# Editing a nanobody against a YlxR domain-containing protein

The target is a YlxR domain-containing protein, or possibly one domain of it: MKLHQQRTCIGCRTVTSKNELLRWVLTDGAPLKVVSLDLGGSAFGRGTWTHATQKCVRQAVQRKAFARTFRSAVDDSQVAQEFTAYEDRLAASQQSGKHDESGSEI

The binder is a nanobody that starts from this sequence: QWQLVESGGGLVQAGGSLRLSCTASGFTLGNFAVGWYRQTAGNEREWVAFITPGDRTNYADSVKGRFTISRDNAKNTVYLQMNSLKPEDTAVYYCATVGPLTGEISSWGQGTPVTVSS

The predicted pose of the binder on its target:
């Protein structure tokens, strides 16, 4: 993906670089389709975007921005929990991995 | 132009303190997770500390209790406060951003060398 592609964060309504944003998609659910985090950006279908901050995620839920952007009633009840899980996974992945960009052993 | 610049490195005696800075220009650092890493000659870069946009922090076991990562979004800067320094903390220190979409390192700084003498 090119760094110059831009999207609007539905939490704060700011246009910014896509690489600064989380992608959210609809997945199957009952009675409503569920708003789910799309890590890696590969899920098919329409997506919407927020900054990866608690403020913007909370604002998107509080302002019903997911329903507005997806043009349907949606279940956004798991969004806050998914964001917390994302932050936990991100912190854990740094602890468990080595980052060898240009270094060598010894 | 997106740029990260580390500063604050130098020579310090064991037991001393340094404060490293990672300042971004051309983009908003507060929208990224930021990590501090360090590297000695002949070795891989070792993760040291991490801060999320939501201010969640984690540290490598070797620095817990001695190092503190923080951010000041008004200055577009992330800090690494390094206390109780040991000779084994000698390295070039780098900051890097991690993009939320892919979870991969999206930008590195140039590095700031730290030497801790006994």
């Amino acid at each position: 993906m090119k760094l110059h592609q831009q999207r609007t964060c539905i939490g704060c309504r700011t246009v910014t670089s896509k690489n600064e944003l989380l992608r959210w998609v609809l997945t199957d659910g009952a009675p409503l389709k569920v708003v789910s985090l799309d890590l890696g950006g590969s899920a098919f279908g329409r997506g919407t975007w927020t900054h990866a901050t608690q403020k913007c995620v909370r604002q998107a839920v509080q302002r019903k921005a997911f329903a507005r952007t997806f043009r349907s009633a949606v279940d956004d009840s798991q969004v806050a929990q998914e964001f917390t899980a994302y932050e936990d996974r991100l912190a854990a992945s740094q602890q468990s991995g080595k980052h060898d960009e240009s270094g060598s052993e010894i | 132009q997106w740029q990260l610049v580390e500063s604050g490195g130098g020579l310090v005696q064991a037991g001393g303190s340094l404060r490293l800075s990672c300042t971004a220009s051309g983009f908003t650092l507060g929208n990224f997770a930021v990590g501090w890493y360090r590297q000695t000659a002949g070795n891989e870069r070792e993760w040291v500390a991490f801060i999320t946009p939501g201010d969640r922090t984690n540290y490598a076991d070797s620095v817990k209790g001695r190092f503190t990562i923080s951010r000041d979004n008004a200055k577009n800067t992330v800090y690494l406060q390094m206390n109780s320094l040991k000779p084994e903390d000698t390295a070039v220190y780098y900051c890097a951003t991690v993009g939320p979409l892919t979870g991969e390192i999206s930008s590195w700084g140039q590095g700031t060398p730290v030497t801790v003498s006994s």

The site includes a target helix bearing Glu87, Asp88 and Leu90, the loop that follows it, and patches around Glu20 and Thr53. Numbering is sequential along each chain, with no antibody scheme, and residues below are the binder's unless marked as the target's. All structures and binding outcomes are predictions, with no measurements behind them. Each step edits the parent, the best design so far.

## Phe32Asn/Pro53Tyr/Arg56Asn

What does Phe32Asn/Pro53Tyr/Arg56Asn do across the binding loops CDR1 and CDR2? The modelled interaction gets weaker. In the parent, Phe32 rests against target Glu20, Pro53 meets target Ala52 and Thr53, and Arg56 forms salt bridges with target Glu87 and Asp88. The variant cannot be placed reliably, and no single edit can be blamed.

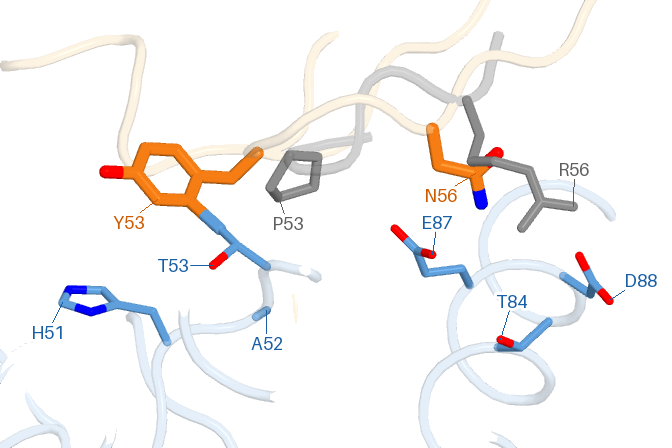
Pro53Tyr/Arg56Asn near target Thr53, Glu87 and Asp88, with old side chains gray, new ones orange and target residues blue. In every panel, a dashed line is a polar contact in that particular model; the description keeps to bonds found in a majority of the models.

## Phe27Tyr/Gly54Pro

How does Phe27Tyr/Gly54Pro fare? It is a predicted loss, with no dependable pose. Phe27 in CDR1 only grazes target Glu20, whereas the Gly54 backbone in CDR2 hydrogen-bonds to target Glu87. Proline has no backbone NH to donate, which may be the problem.

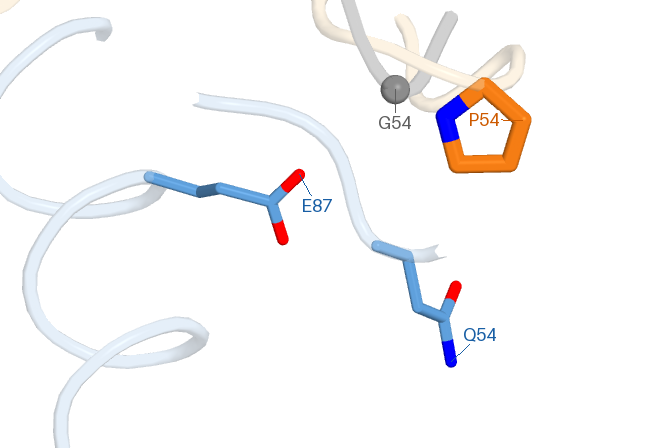
Gly54Pro beside target Gln54 and Glu87.

## Phe50Glu/Thr52Ala/Pro100Gly

What follows from Phe50Glu/Thr52Ala/Pro100Gly? It is expected to hurt, and the binder's placement becomes uncertain. In the parent's CDR2, Phe50 covers target Leu90, Ala91 and Gln94, and Thr52 hydrogen-bonds to target Glu87. Pro100 in CDR3 nestles against target Asn19 through Leu22. Putting charge on a nonpolar patch, removing a hydroxyl and loosening a loop could each contribute.

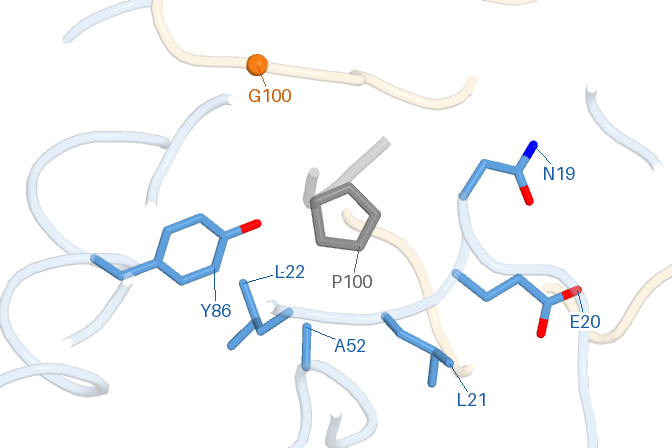
Pro100Gly, laid onto the parent's pose, near target Glu20, Leu22 and Tyr86.

## Gly54Ser

Does Gly54Ser help or hurt? The modelled interaction gets stronger, and this design becomes the parent. Serine keeps the backbone hydrogen bond to target Glu87 and adds one through its hydroxyl. Holding that carboxylate more fully plausibly outweighs the lost bond between Asn31 and target Glu20.

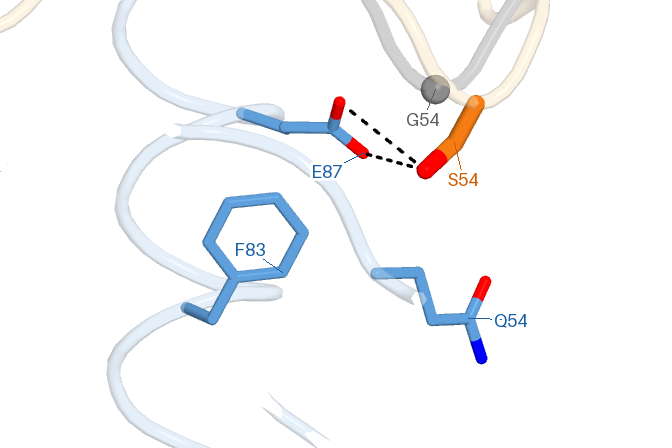
Gly54Ser with target Gln54, Phe83 and Glu87.

## Arg56Leu

What happens when Arg56Leu removes a charge? Predicted binding stays about level, so the parent stands. A salt bridge to target Asp88 gives way to packing against target Glu87 and Asp88, suggesting that close contact can stand in for charge here.

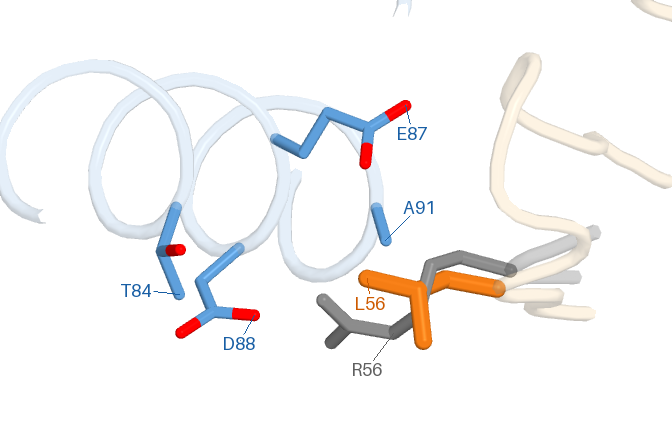
Arg56Leu next to target Glu87 and Asp88.

## Asn58Lys/Leu101Ser/Ile105Pro

How does Asn58Lys/Leu101Ser/Ile105Pro compare? It is superior by the score and is carried forward. Position 58 in CDR2 switches from target Gln95 to target Ala91. In CDR3, Ser101 gives up leucine's contacts with target Gly40 and Trp49, and Pro105 lacks isoleucine's contact with target His99. Meanwhile, the Gly103 backbone gains a hydrogen bond to target Gln94. CDR3 may settle more favorably, but no edit is isolated.

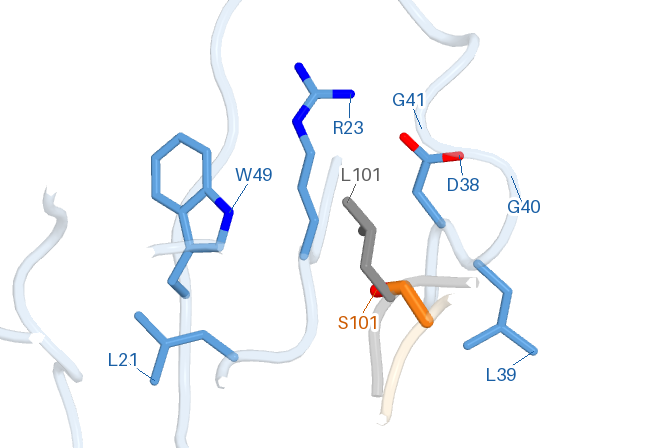
Leu101Ser near target Leu21, Leu39, Gly40 and Trp49.

## Pro53Val/Gly103Gln

Which way does Pro53Val/Gly103Gln move the prediction? Toward weaker binding. Val53 still meets target Thr53, while Gln103 keeps the backbone bond to target Gln94 and adds contact with target Leu90. The contacts do not explain the loss; the loops may prefer the backbone shapes of proline and glycine.

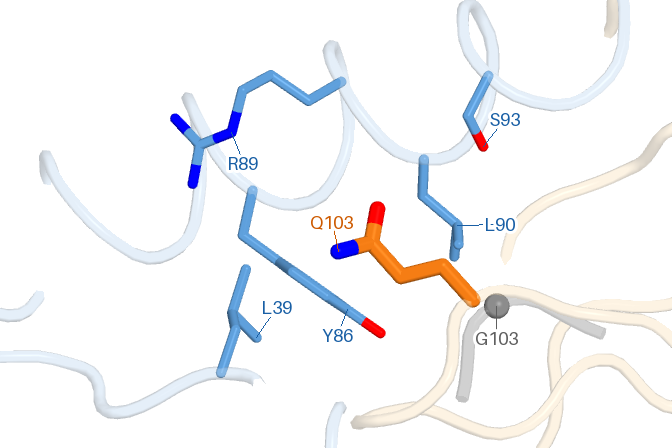
Gly103Gln near target Tyr86, Leu90 and Ser93.

## Phe32Lys/Pro53His/Arg56His

What comes of Phe32Lys/Pro53His/Arg56His? It is inferior by the score. Lys32 gains a salt bridge to target Glu20, and His53 bonds to the backbone of target Ala52. However, His56 loses arginine's salt bridges, and Asn31 and Pro100 lose packing on target His51 and Ala52, respectively. The new polar contacts apparently fail to compensate.

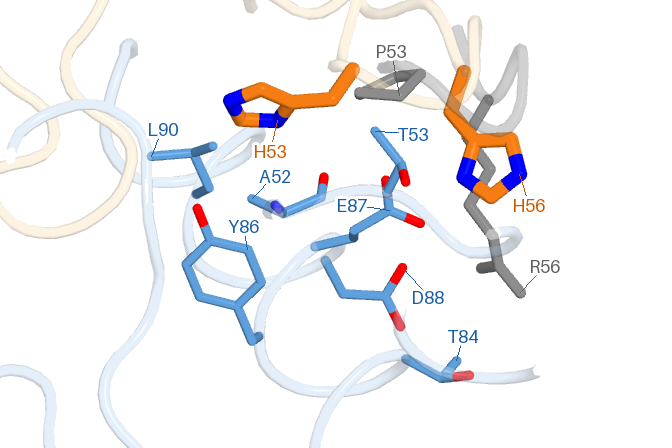
Pro53His/Arg56His with target Ala52, Thr53, Glu87 and Asp88.

## Ala33Gly/Glu104Thr

What is the effect of Ala33Gly/Glu104Thr? It is a predicted gain, and both edits are kept. Ala33 in CDR1 only brushes target Leu90, and neither new residue touches the target steadily, so contacts offer no explanation. Removing a negative charge from CDR3 might suit this acid-rich site.

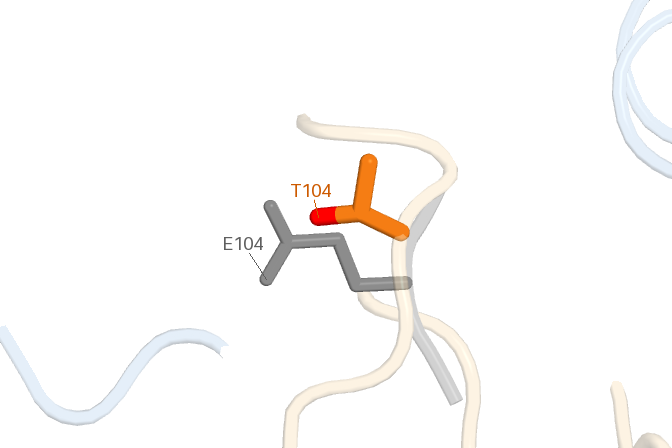
Glu104Thr, with no target residue near enough to draw.

## Ser54Met

Does Ser54Met change the prediction? Hardly, and serine stays. Methionine retains the backbone bond to target Glu87 and trades the hydroxyl's bond for packing against target Gln54, Phe83 and Glu87, apparently an even exchange.

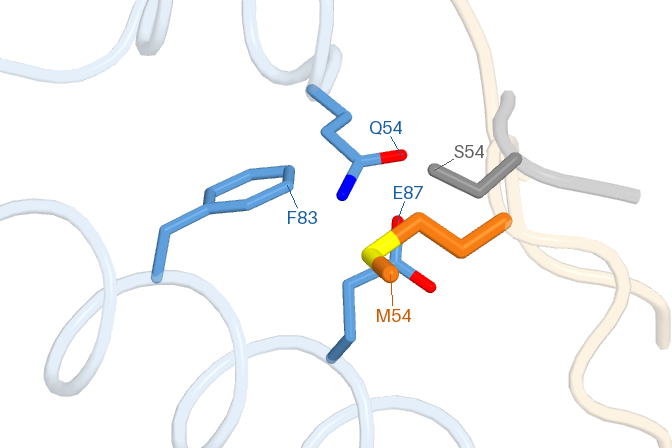
Ser54Met among target Gln54, Phe83 and Glu87.

## Pro53Lys

How does Pro53Lys fare alone? The modelled interaction gets much weaker, with no trustworthy pose. Proline sits against target Thr53, between two residues that bond to target Glu87. A long, flexible, charged replacement may disturb that part of CDR2.

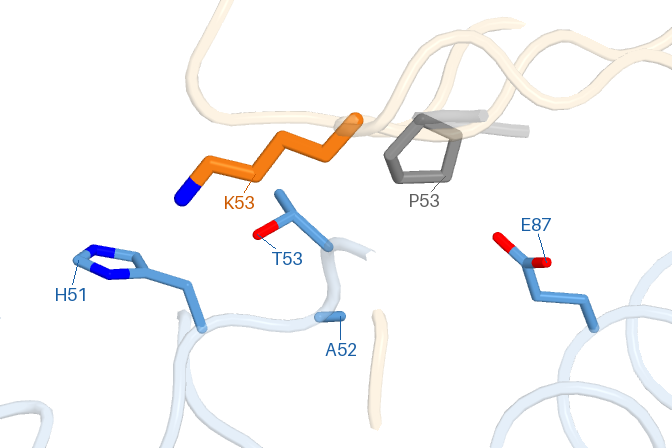
Pro53Lys near target Ala52, Thr53 and Glu87.

## Ser54Tyr/Pro100Met

What do the larger side chains of Ser54Tyr/Pro100Met bring? A large predicted loss. The binder shifts, and although Met100 gains a backbone bond to target Asn19, Tyr54 now lies against target Thr53. Positions 52 and 54 both lose their hydrogen bonds to target Glu87, a likely cost.

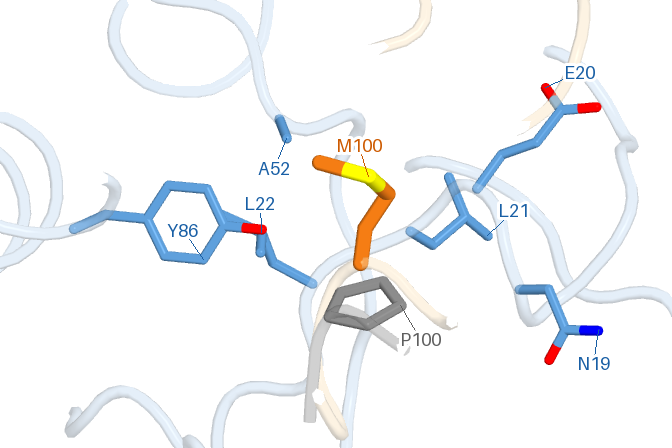
Pro100Met with target Asn19, Glu20 and Tyr86.

## Ser54Gly/Pro100Glu/Ser101Thr

Where does Ser54Gly/Pro100Glu/Ser101Thr land? Far below the parent by the score, without a reliable pose. Ser101 has little contact to lose, but Gly54 lacks the hydroxyl that holds target Glu87. Glu100 also puts an acid where proline meets target Glu20 and Leu22, possibly causing repulsion.

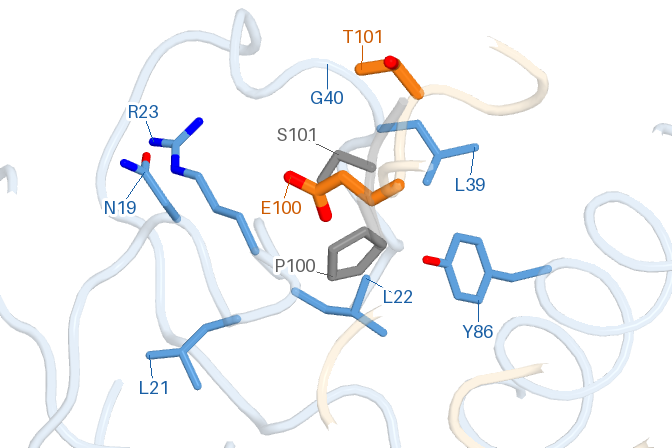
Pro100Glu/Ser101Thr near target Asn19, Leu22, Leu39 and Tyr86.

## Pro105Phe

How does an aromatic ring from Pro105Phe affect the design? It is expected to hurt. Proline lightly touches target His99, whereas phenylalanine reaches target Ile106 in a shifted pose. The backbone bonds from Pro100 to target Tyr86 and from Gly103 to target Gln94 disappear, suggesting that proline helps shape CDR3.

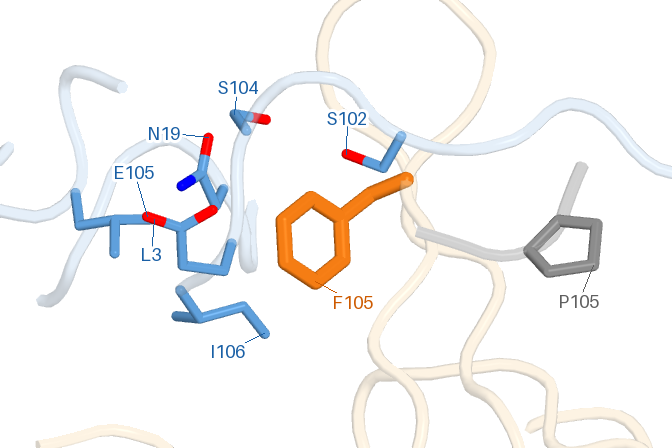
Pro105Phe near target Glu105 and Ile106, with the old binder laid onto the new pose.

## Ser54Gly/Ser101Gly/Pro105Ile

What results from Ser54Gly/Ser101Gly/Pro105Ile? Predicted binding falls sharply. Gly54 keeps only the backbone bond to target Glu87, while positions 101 and 105 remain marginal contacts. The missing hydroxyl and a more flexible CDR3 may both matter.

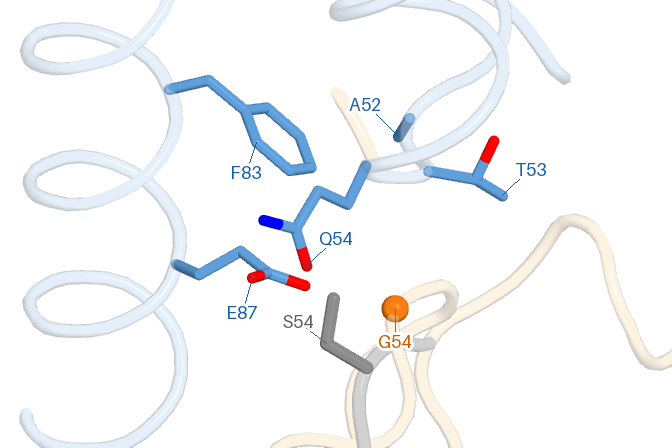
Ser54Gly beside target Thr53, Phe83 and Glu87.

## Ser101Ala

What does removing a hydroxyl with Ser101Ala do? It is expected to help, and alanine enters the parent. Like serine, it just skims target Leu22 and Leu39, so no new contact explains the gain. A small nonpolar side chain may suit those leucines better.

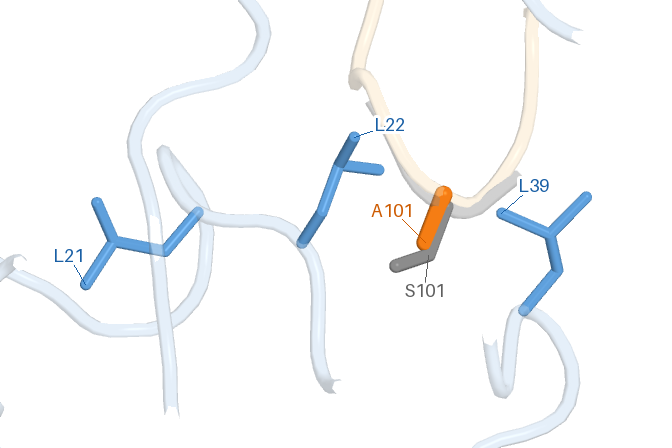
Ser101Ala near target Leu21, Leu22 and Leu39.

## Thr52His

How does Thr52His compare with the parent? It is far inferior by the score. Histidine lies against target Glu87 and Leu90 but loses threonine's hydrogen bond to that glutamate. The Ser54 backbone bond to it also goes, as do Lys58's bonds to the backbone of target Ala92 and Gln94. The ring probably displaces CDR2.

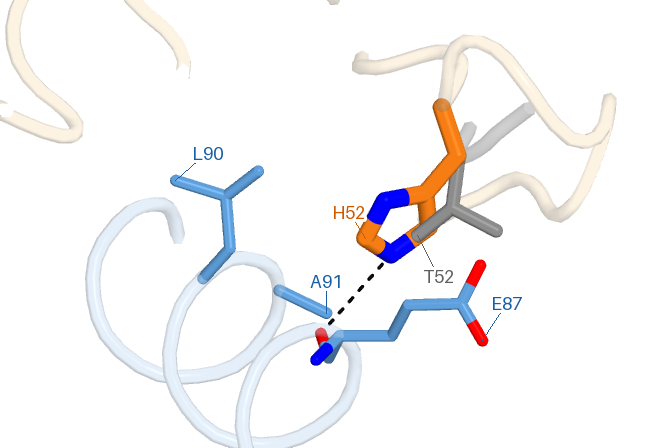
Thr52His with target Glu87, Leu90 and Ala91.

## Thr52Leu/Ser54Tyr

What happens with Thr52Leu/Ser54Tyr? The modelled interaction weakens greatly. Leu52 still touches target Glu87, and Tyr54 bonds to the backbone of target Lys55, but neither hydrogen-bonds to the glutamate. Lys58 loses its bonds too. Packing alone seems a poor way to hold this carboxylate.

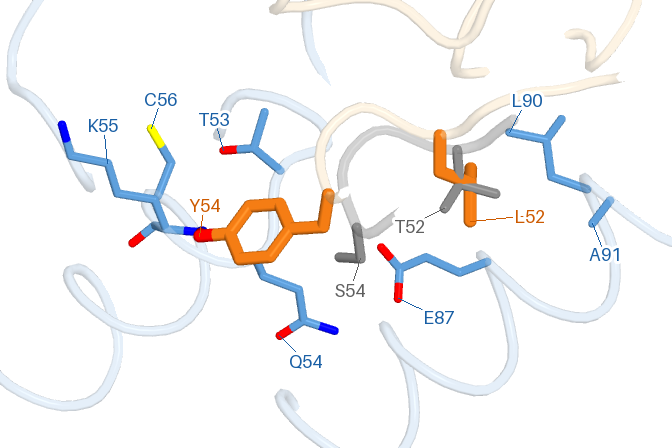
Thr52Leu/Ser54Tyr near target Gln54, Lys55 and Glu87.

## Phe32Trp/Pro53Asn

Does Phe32Trp/Pro53Asn help or hurt? It is a predicted loss. Trp32 adds contact with target Asn19, Asn53 adds target Ala52, and Asn31 regains its bond to target Glu20. These gains leave the outcome unexplained, though losing proline's rigidity would fit the other edits at position 53.

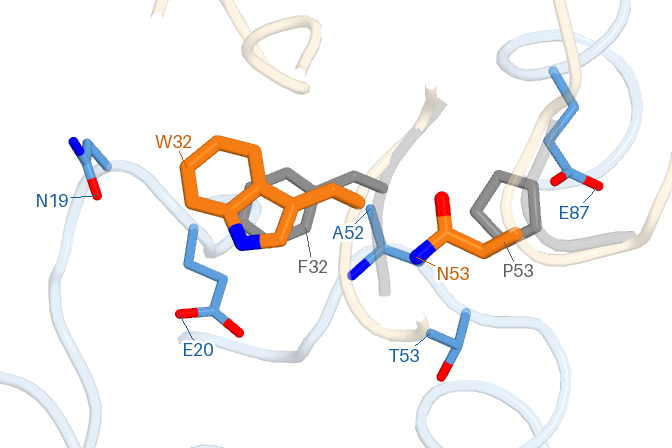
Phe32Trp/Pro53Asn with target Asn19, Glu20, Ala52 and Thr53.

## The resulting design

The best design carries Ala33Gly/Gly54Ser/Asn58Lys/Leu101Ala/Glu104Thr/Ile105Pro. It is far superior to the start by the score, and its interface is predicted with confidence.

Its sequence is: QWQLVESGGGLVQAGGSLRLSCTASGFTLGNFGVGWYRQTAGNEREWVAFITPSDRTKYADSVKGRFTISRDNAKNTVYLQMNSLKPEDTAVYYCATVGPATGTPSSWGQGTPVTVSS

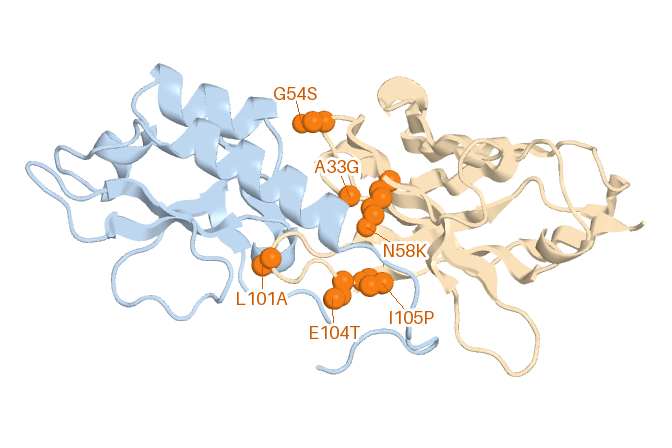
The final complex, with the target pale blue, the binder pale orange and side chains that differ from the start as orange spheres.

## What this target wants

The predictions favor small hydrogen-bond donors around target Glu87, supplied by Thr52 and Ser54, with Pro53 between them. Methionine is tolerated at 54, and either arginine or leucine serves at 56. Nearby, Phe50 covers target Leu90 and Ala91, and Lys58 bonds to the target backbone, though neither position is tested alone.

In CDR3, the favored design has Pro100 against target Glu20 and Leu22, a small nonpolar Ala101, and Pro105. The backbones of Pro100 and Gly103 bond to target Tyr86 and Gln94, respectively.

The predictions argue against bulk at 52 and against replacing Pro53. Tyrosine at 54 and replacements for Pro100 also fare poorly, though they appear only alongside other edits. Overall, preserving the hydrogen bonds to target Glu87 and the loop prolines is expected to matter more than adding contacts.